Q: The target is a Knr4/Smi1-like domain-containing protein from Bacilli.

Target sequence: MWKENLNRVKKIEESYGDKINRGATNDEIAKFTKKIKKDLNIEFPKGYIEILKEINGLDFNGFVLYGVDEELMENRENIEQRVYGAIEYNEIWYDVEENKAYIFLGESNVSWYVYEKKTKLYWELDNPSGSEMYSFKKFSELFDKMLNDSLL

Starting nanobody binder, numbered sequentially: QVQLVESGGGLVQAGGSLRLSCAASGFTISEYITYWYRQAPGKEREWVAAIYPFSSSTRYADSVKGRFTISRDNAKNTVYLQMNSLKPEDTAVYYCNVRPFRVSAGREEYWGQGTQVTVSA

Folding the sequences together gives this model.
Amino acid sequence: MWKENLNRVKKIEESYGDKINRGATNDEIAKFTKKIKKDLNIEFPKGYIEILKEINGLDFNGFVLYGVDEELMENRENIEQRVYGAIEYNEIWYDVEENKAYIFLGESNVSWYVYEKKTKLYWELDNPSGSEMYSFKKFSELFDKMLNDSLL
Amino acid sequence: QVQLVESGGGLVQAGGSLRLSCAASGFTISEYITYWYRQAPGKEREWVAAIYPFSSSTRYADSVKGRFTISRDNAKNTVYLQMNSLKPEDTAVYYCNVRPFRVSAGREEYWGQGTQVTVSA
Repeated sequence: MWKENLNRVKKIEESYGDKINRGATNDEIAKFTKKIKKDLNIEFPKGYIEILKEINGLDFNGFVLYGVDEELMENRENIEQRVYGAIEYNEIWYDVEENKAYIFLGESNVSWYVYEKKTKLYWELDNPSGSEMYSFKKFSELFDKMLNDSLL
Repeated sequence: QVQLVESGGGLVQAGGSLRLSCAASGFTISEYITYWYRQAPGKEREWVAAIYPFSSSTRYADSVKGRFTISRDNAKNTVYLQMNSLKPEDTAVYYCNVRPFRVSAGREEYWGQGTQVTVSA
């Protein structure tokens, strides 16, 4: 489901001479998890982490999946997309106390893609109102919707 | 009184450069996410670039990556769009827009009046 849509995104990027990012390694994930716990006292949901092992961030048609911050990656050389770091962006989000109800996993010009700490649900929130528009139990379902919207 | 004022538009030959400014008054622009949008005649408004609150983090539309740079000068309360290697396809009215970077902000956002950019062949 989401892999089919990701493959469509990949083919479009390749048609323009671009490539989507590789998955994060287990060592990169370990550093990432340790650092966000230290810096922000949060733990990324496992469903998001599993997707990052397949693709470390995405920037396509204004739709952004945050990923393992570039400073934590091993041998980061230029043939893929820039990674918008999940720690970096959650630090920006967390300058506002009410945003701490969520862990931010991505964004677009019309939506924010989040995990709600209290309910353990994933949400697509409206940008800029913050209204809860769609909920999902699995990150893969939210990510699939994000990918499908990016392809329209 | 909250106000955003764009400036710096004009007529330029293809391959040329322009620098747009979005000056804010009545609020601190670095506390908001700032977008540049553009709208060509007969077209829908499209997103161009974003700069995030309290940081130098930025995003760009694919059509402008490598050519346009968004930046902010906090002392002047102003966001800029440096546009290089301009093409006739960049011809549009350019707008700045600011929004809170917070959940439960409601419909708070501000738009400028726009500044015309015309790129001749």

A: All structures and outcomes here, whether gains, losses or ties, are computational predictions rather than measurements.

Q: The first round changes binder arginine 102 to lysine in CDR3. The arginine lies against target Val96 and Glu98. What happens?

A: The ranking is essentially unchanged, so the starting design remains the running best. Lysine touches the same two residues, probably because it too is long and positively charged.

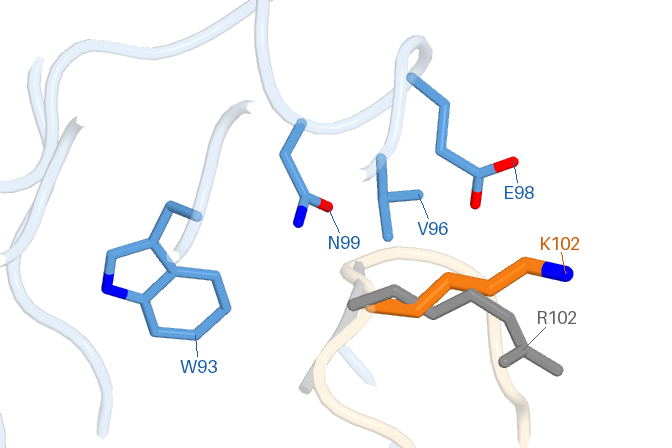
Arginine 102 (gray) to lysine (orange), with target residues including Val96 and Glu98 in blue. Here and below, any dashes link polar atoms that lie close in one sampled model; the text goes by what most predictions agree on, which may be fewer bonds.

Q: What about valine 103 to phenylalanine with alanine 105 to serine, in CDR3? The valine nestles against target Glu98, Asn99, Tyr102, Phe104 and Trp112, its backbone hydrogen-bonding to Asn99. The alanine grazes target Pro128 and Ser129.

A: The pair ranks far lower and is dropped. No reliable binding pose emerges. Phenylalanine may be too large for the valine's niche, though serine could contribute.

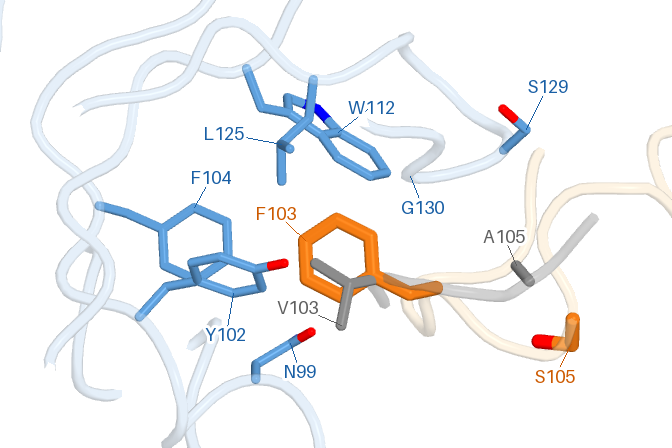
Valine 103 to phenylalanine and alanine 105 to serine, with target Tyr102, Phe104, Trp112 and Ser129.

Q: Next come arginine 59 to histidine in CDR2 and glycine 106 to leucine in CDR3. The arginine forms a salt bridge with target Glu107, hydrogen-bonds to Asn109 and the Gly62 backbone, and rests on Val64 and Tyr84. The glycine skims target Pro128 and Ser129.

A: This is a large predicted loss, with no dependable placement of the binder. Histidine lacks arginine's reach and steady charge, while leucine may restrict the loop. Either could be responsible.

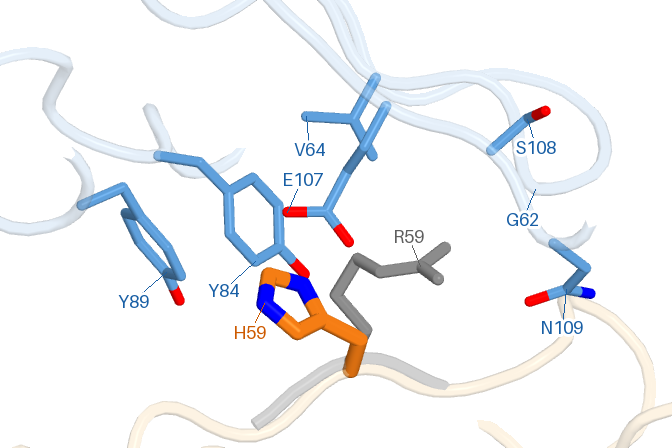
Arginine 59 to histidine, with target Val64, Tyr84, Glu107 and Asn109.

Q: How about phenylalanine 54 to asparagine in CDR2 and phenylalanine 101 to leucine in CDR3? Binder Phe54 only brushes target Asp95. Binder Phe101 sits on target Ile92 and Trp93, with a backbone hydrogen bond to Asn99.

A: The calculation strongly disfavors them and leaves the pose uncertain. Losing the more engaged ring at 101 is the likelier cause, but this round cannot separate the two.

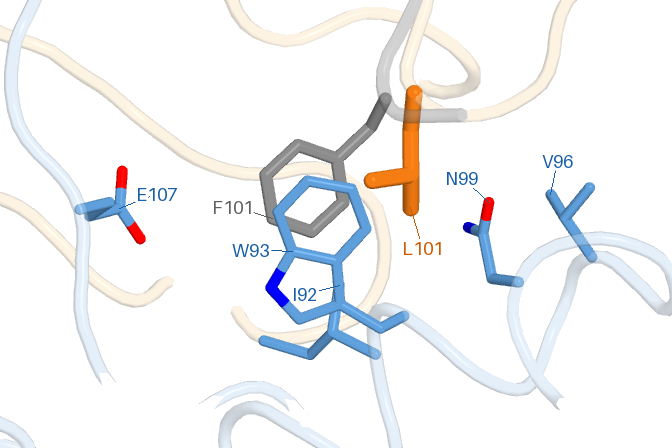
Phenylalanine 101 to leucine, with target Ile92, Trp93 and Asn99.

Q: And tyrosine 35 to phenylalanine in CDR1, with phenylalanine 54 to proline? The tyrosine hydrogen-bonds to target Asn127, and binder Phe54 has its light touch on target Asp95.

A: Predicted affinity is much lower, and no trustworthy complex forms. One mutation removes a hydrogen-bonding hydroxyl and the other constrains the CDR2 backbone, so both are plausible causes.

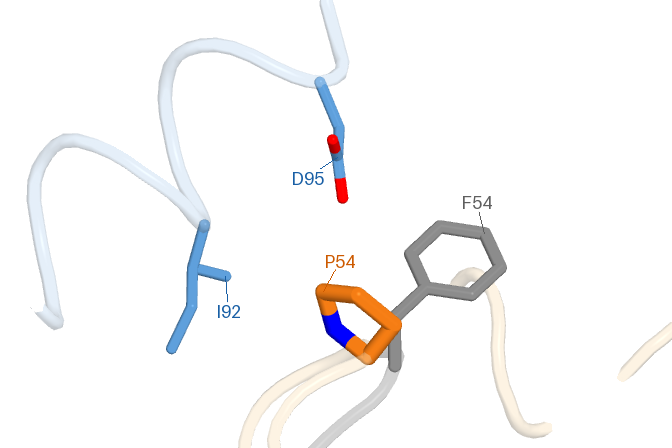
Phenylalanine 54 to proline, with target Ile92 and Asp95.

Q: What does serine 104 to lysine do alone? This CDR3 serine makes only glancing contact with target Glu98 and Ser129.

A: It ranks far lower, without a settled pose. The serine's sparse contacts do not explain this. Despite the nearby glutamate, a long, charged side chain may fit poorly here.

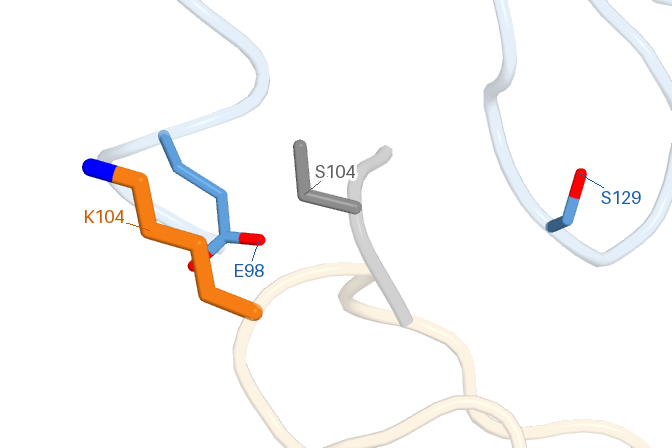
Serine 104 to lysine, with target Glu98 and Ser129.

Q: What of arginine 59 to serine, at the residue that pairs with target Glu107 and reaches Gly62, Val64, Tyr84 and Asn109?

A: The predicted loss is large, and the binder's position becomes uncertain. This single mutation suggests that arginine's length and charge matter, which also fits the histidine result.

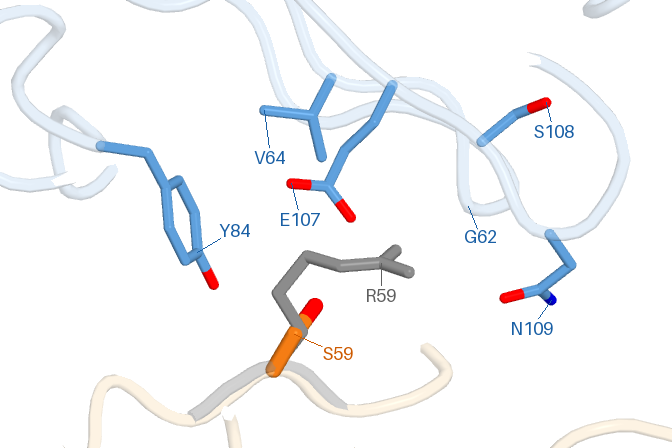
Arginine 59 to serine, with target Gly62, Val64, Tyr84 and Glu107.

Q: Now take serine 55 to glycine in CDR2 and valine 103 to serine. The original serine touches target Ile92, and the valine occupies the niche by target Tyr102, Phe104 and Trp112.

A: Together they are computed to be highly unfavorable, yielding no convincing pose. A small polar residue probably fills that aromatic niche poorly, though glycine could also loosen CDR2.

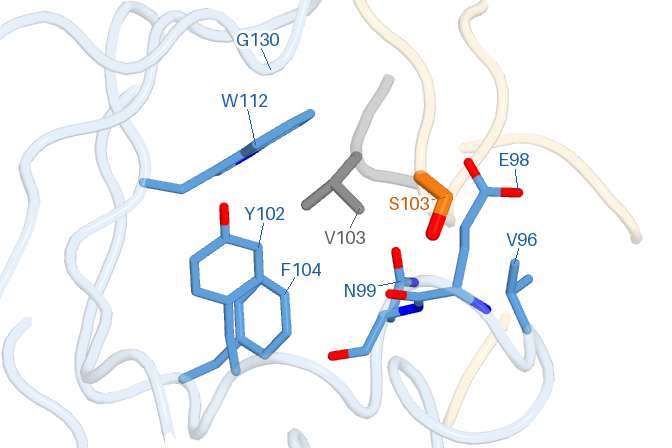
Valine 103 to serine, with target Tyr102, Phe104 and Trp112.

Q: How does phenylalanine 54 to asparagine fare by itself, given the ring's faint contact with target Asp95?

A: It ranks higher and becomes the running best. The asparagine makes no consistent target contact, so the benefit may come from removing an underused greasy ring beside an acidic residue. This also points to leucine 101 as the problem in their earlier pairing.

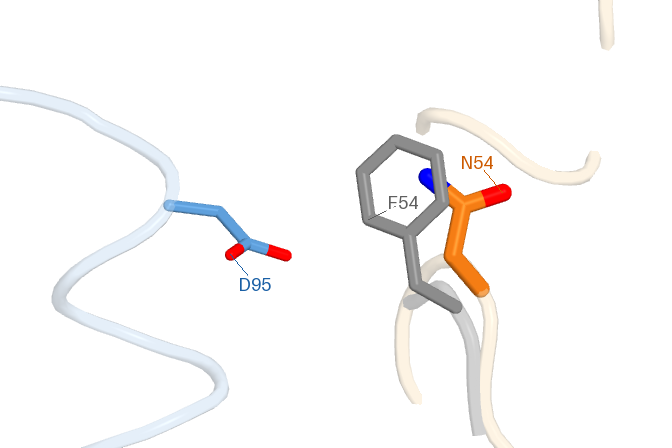
Phenylalanine 54 to asparagine, with target Asp95.

Q: On that background, what about arginine 99 to threonine with phenylalanine 101 to leucine, in CDR3? The arginine hydrogen-bonds to target Asn127 and leans on Pro128. The phenylalanine covers target Ile92 and Trp93.

A: The calculation heavily disfavors this pair and cannot place the binder reliably. Threonine probably cannot reach the arginine's partners, but leucine 101 is already suspect, so threonine's share is unknown.

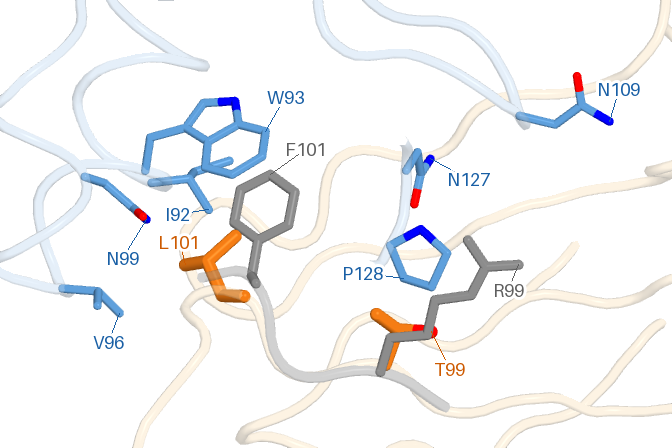
Arginine 99 to threonine and phenylalanine 101 to leucine, with target Ile92, Trp93, Asn127 and Pro128.

Q: Next is arginine 102 to tyrosine. In the running best, this arginine lies along target Val96 and Glu98 and forms a salt bridge with the latter.

A: Predicted affinity falls sharply, and no firm pose remains. Since lysine is tolerated, this spot beside a glutamate seems to prefer a flexible, positive side chain to a neutral ring.

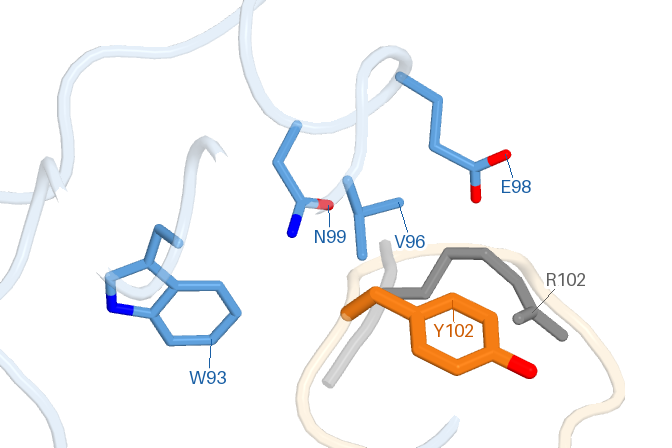
Arginine 102 to tyrosine, with target Val96 and Glu98.

Q: And asparagine 54 to tyrosine with arginine 102 to isoleucine? The asparagine has no regular partner, while the arginine meets target Val96 and Glu98.

A: They rank far below the running best, with the pose unresolved. Restoring a ring at 54 and removing the charge at 102 could each be costly.

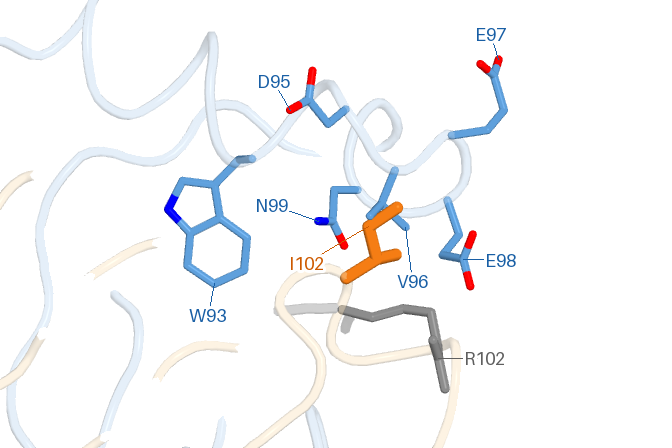
Arginine 102 to isoleucine, with target Val96 and Glu98.

Q: What about threonine 58 to tyrosine in CDR2, with phenylalanine 101 to leucine? The threonine's backbone hydrogen-bonds to target Arg82, and the phenylalanine rests on target Ile92 and Trp93.

A: The result is a large predicted loss with no credible pose. Every variant carrying leucine 101 shares this outcome, so little can be concluded about tyrosine 58.

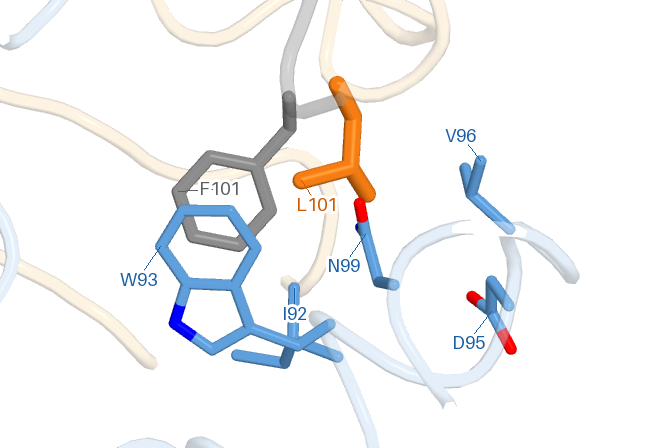
Phenylalanine 101 to leucine, with target Ile92, Trp93 and Val96.

Q: Consider serine 57 to arginine in CDR2 and glutamate 109 to phenylalanine in CDR3. The serine hydrogen-bonds to target Glu88 and touches Tyr89. The glutamate just reaches target Pro128.

A: These are computed to be very unfavorable, and the binding arrangement is uncertain. Arginine might be too bulky against the target helix, despite complementing Glu88 in charge, but the phenylalanine could also be responsible.

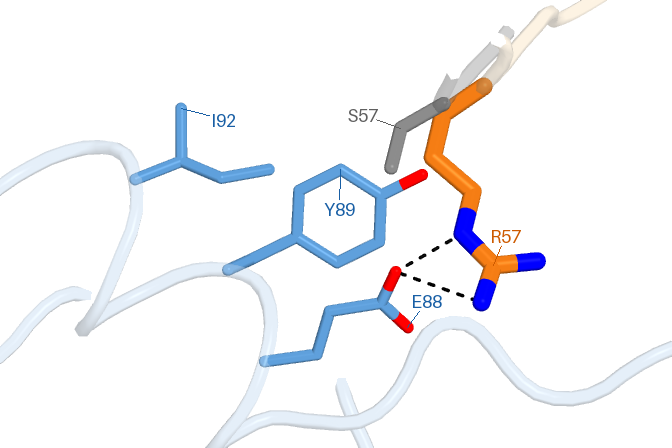
Serine 57 to arginine, with target Glu88, Tyr89 and Ile92.

Q: What about serine 57 to alanine with arginine 102 to lysine? The serine contacts target Glu88 and Tyr89, and the arginine contacts target Val96 and Glu98.

A: The calculation favors this pair, and both join asparagine 54 in the running best. Alanine keeps target Tyr89 but loses the hydrogen bond, and lysine keeps only target Val96, so the contacts do not explain the gain. Lysine's earlier tie hints that alanine helps, although that comparison uses a different background.

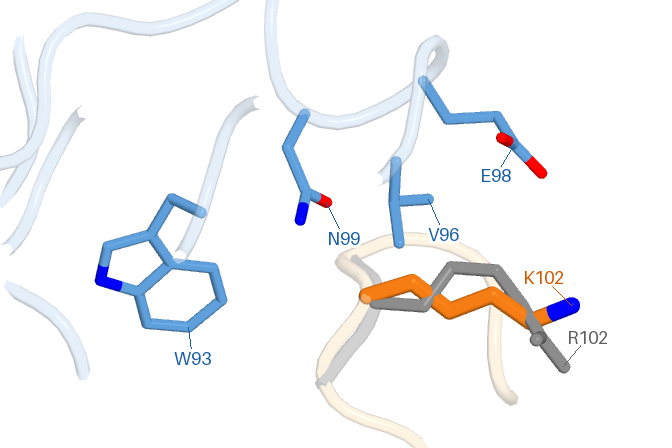
Arginine 102 to lysine, with target Val96 and Glu98.

Q: Then come threonine 58 to asparagine and serine 104 to asparagine. The threonine's backbone bonds to target Arg82, and the serine now hydrogen-bonds to target Glu98.

A: Predicted affinity is higher, and both enter the running best. Binder Asn58 keeps the backbone bond and adds another hydrogen bond to target Arg82. Binder Asn104 gives up target Glu98, but it and binder Ala105 now make backbone-to-backbone hydrogen bonds with target Ser129.

Elsewhere, binder Arg99 gains a bond to the target Asn109 backbone, while binder Pro53 leaves target Ile92. The added hydrogen bonds may explain the gain, though neither mutation can be credited alone.

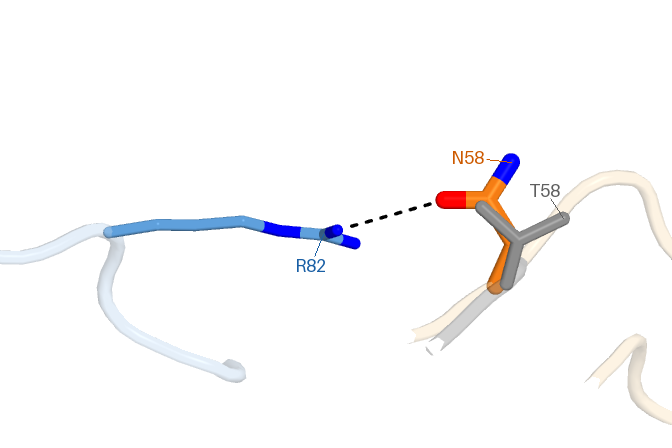
Threonine 58 to asparagine, with target Arg82.

Q: How do serine 55 to threonine and asparagine 58 to methionine compare? The serine touches target Ile92, and the asparagine holds target Arg82 through backbone and side chain.

A: They rank far lower and are not kept. Threonine still contacts target Ile92, but methionine loses the bonds to target Arg82 and only grazes Tyr84 and Tyr89. That loss is the likelier cause, although threonine's added bulk may matter.

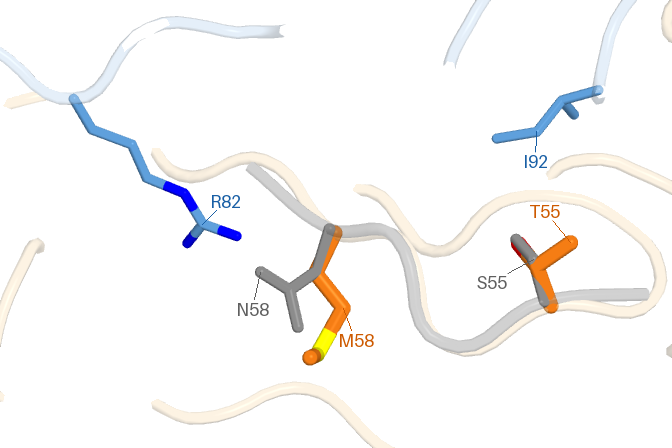
Serine 55 to threonine and asparagine 58 to methionine, with target Arg82 and Ile92.

Q: Which design is best overall?

A: It carries phenylalanine 54 to asparagine, serine 57 to alanine, threonine 58 to asparagine, arginine 102 to lysine and serine 104 to asparagine. It ranks far higher than the start, with a confidently modelled interface.

Final sequence: QVQLVESGGGLVQAGGSLRLSCAASGFTISEYITYWYRQAPGKEREWVAAIYPNSSANRYADSVKGRFTISRDNAKNTVYLQMNSLKPEDTAVYYCNVRPFKVNAGREEYWGQGTQVTVSA

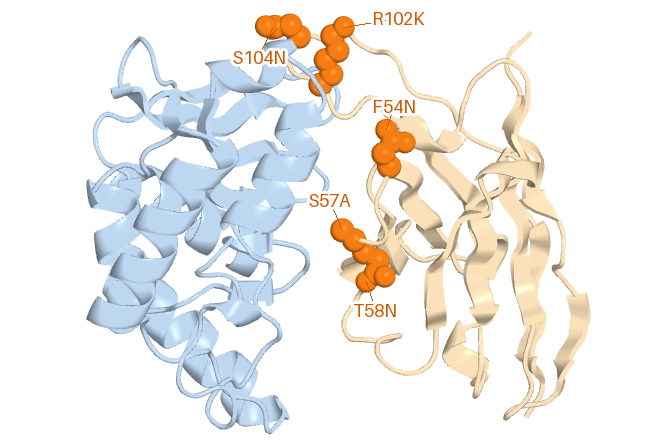
The final complex, with the target pale blue, the binder pale orange and the changed side chains as orange spheres.

Q: What does this target want from a binder?

A: The predictions favor positive side chains near its glutamates: binder Arg59 at target Glu107, and arginine or lysine at binder 102, where the final model's lysine pairs with target Glu98. They also favor binder Phe101 over target Ile92 and Trp93, and compact, nonpolar binder Val103 against target Tyr102 and Phe104, though both are varied only in pairs.

Around these, the best design has asparagine at binder 58 for target Arg82, asparagine at 104 with its backbone against target Ser129, asparagine at 54, and small residues at 55 and 57. It retains binder Tyr35 and Arg99 bonding to target Asn127, and binder Tyr52 against target Tyr89, Ile92 and Glu107.

The calculations argue most directly against serine at binder 59, tyrosine at 102 and lysine at 104. Paired mutations also caution against leucine at 101, rings or proline at 54, a larger or polar residue at 103, and bulky replacements at 57 and 58.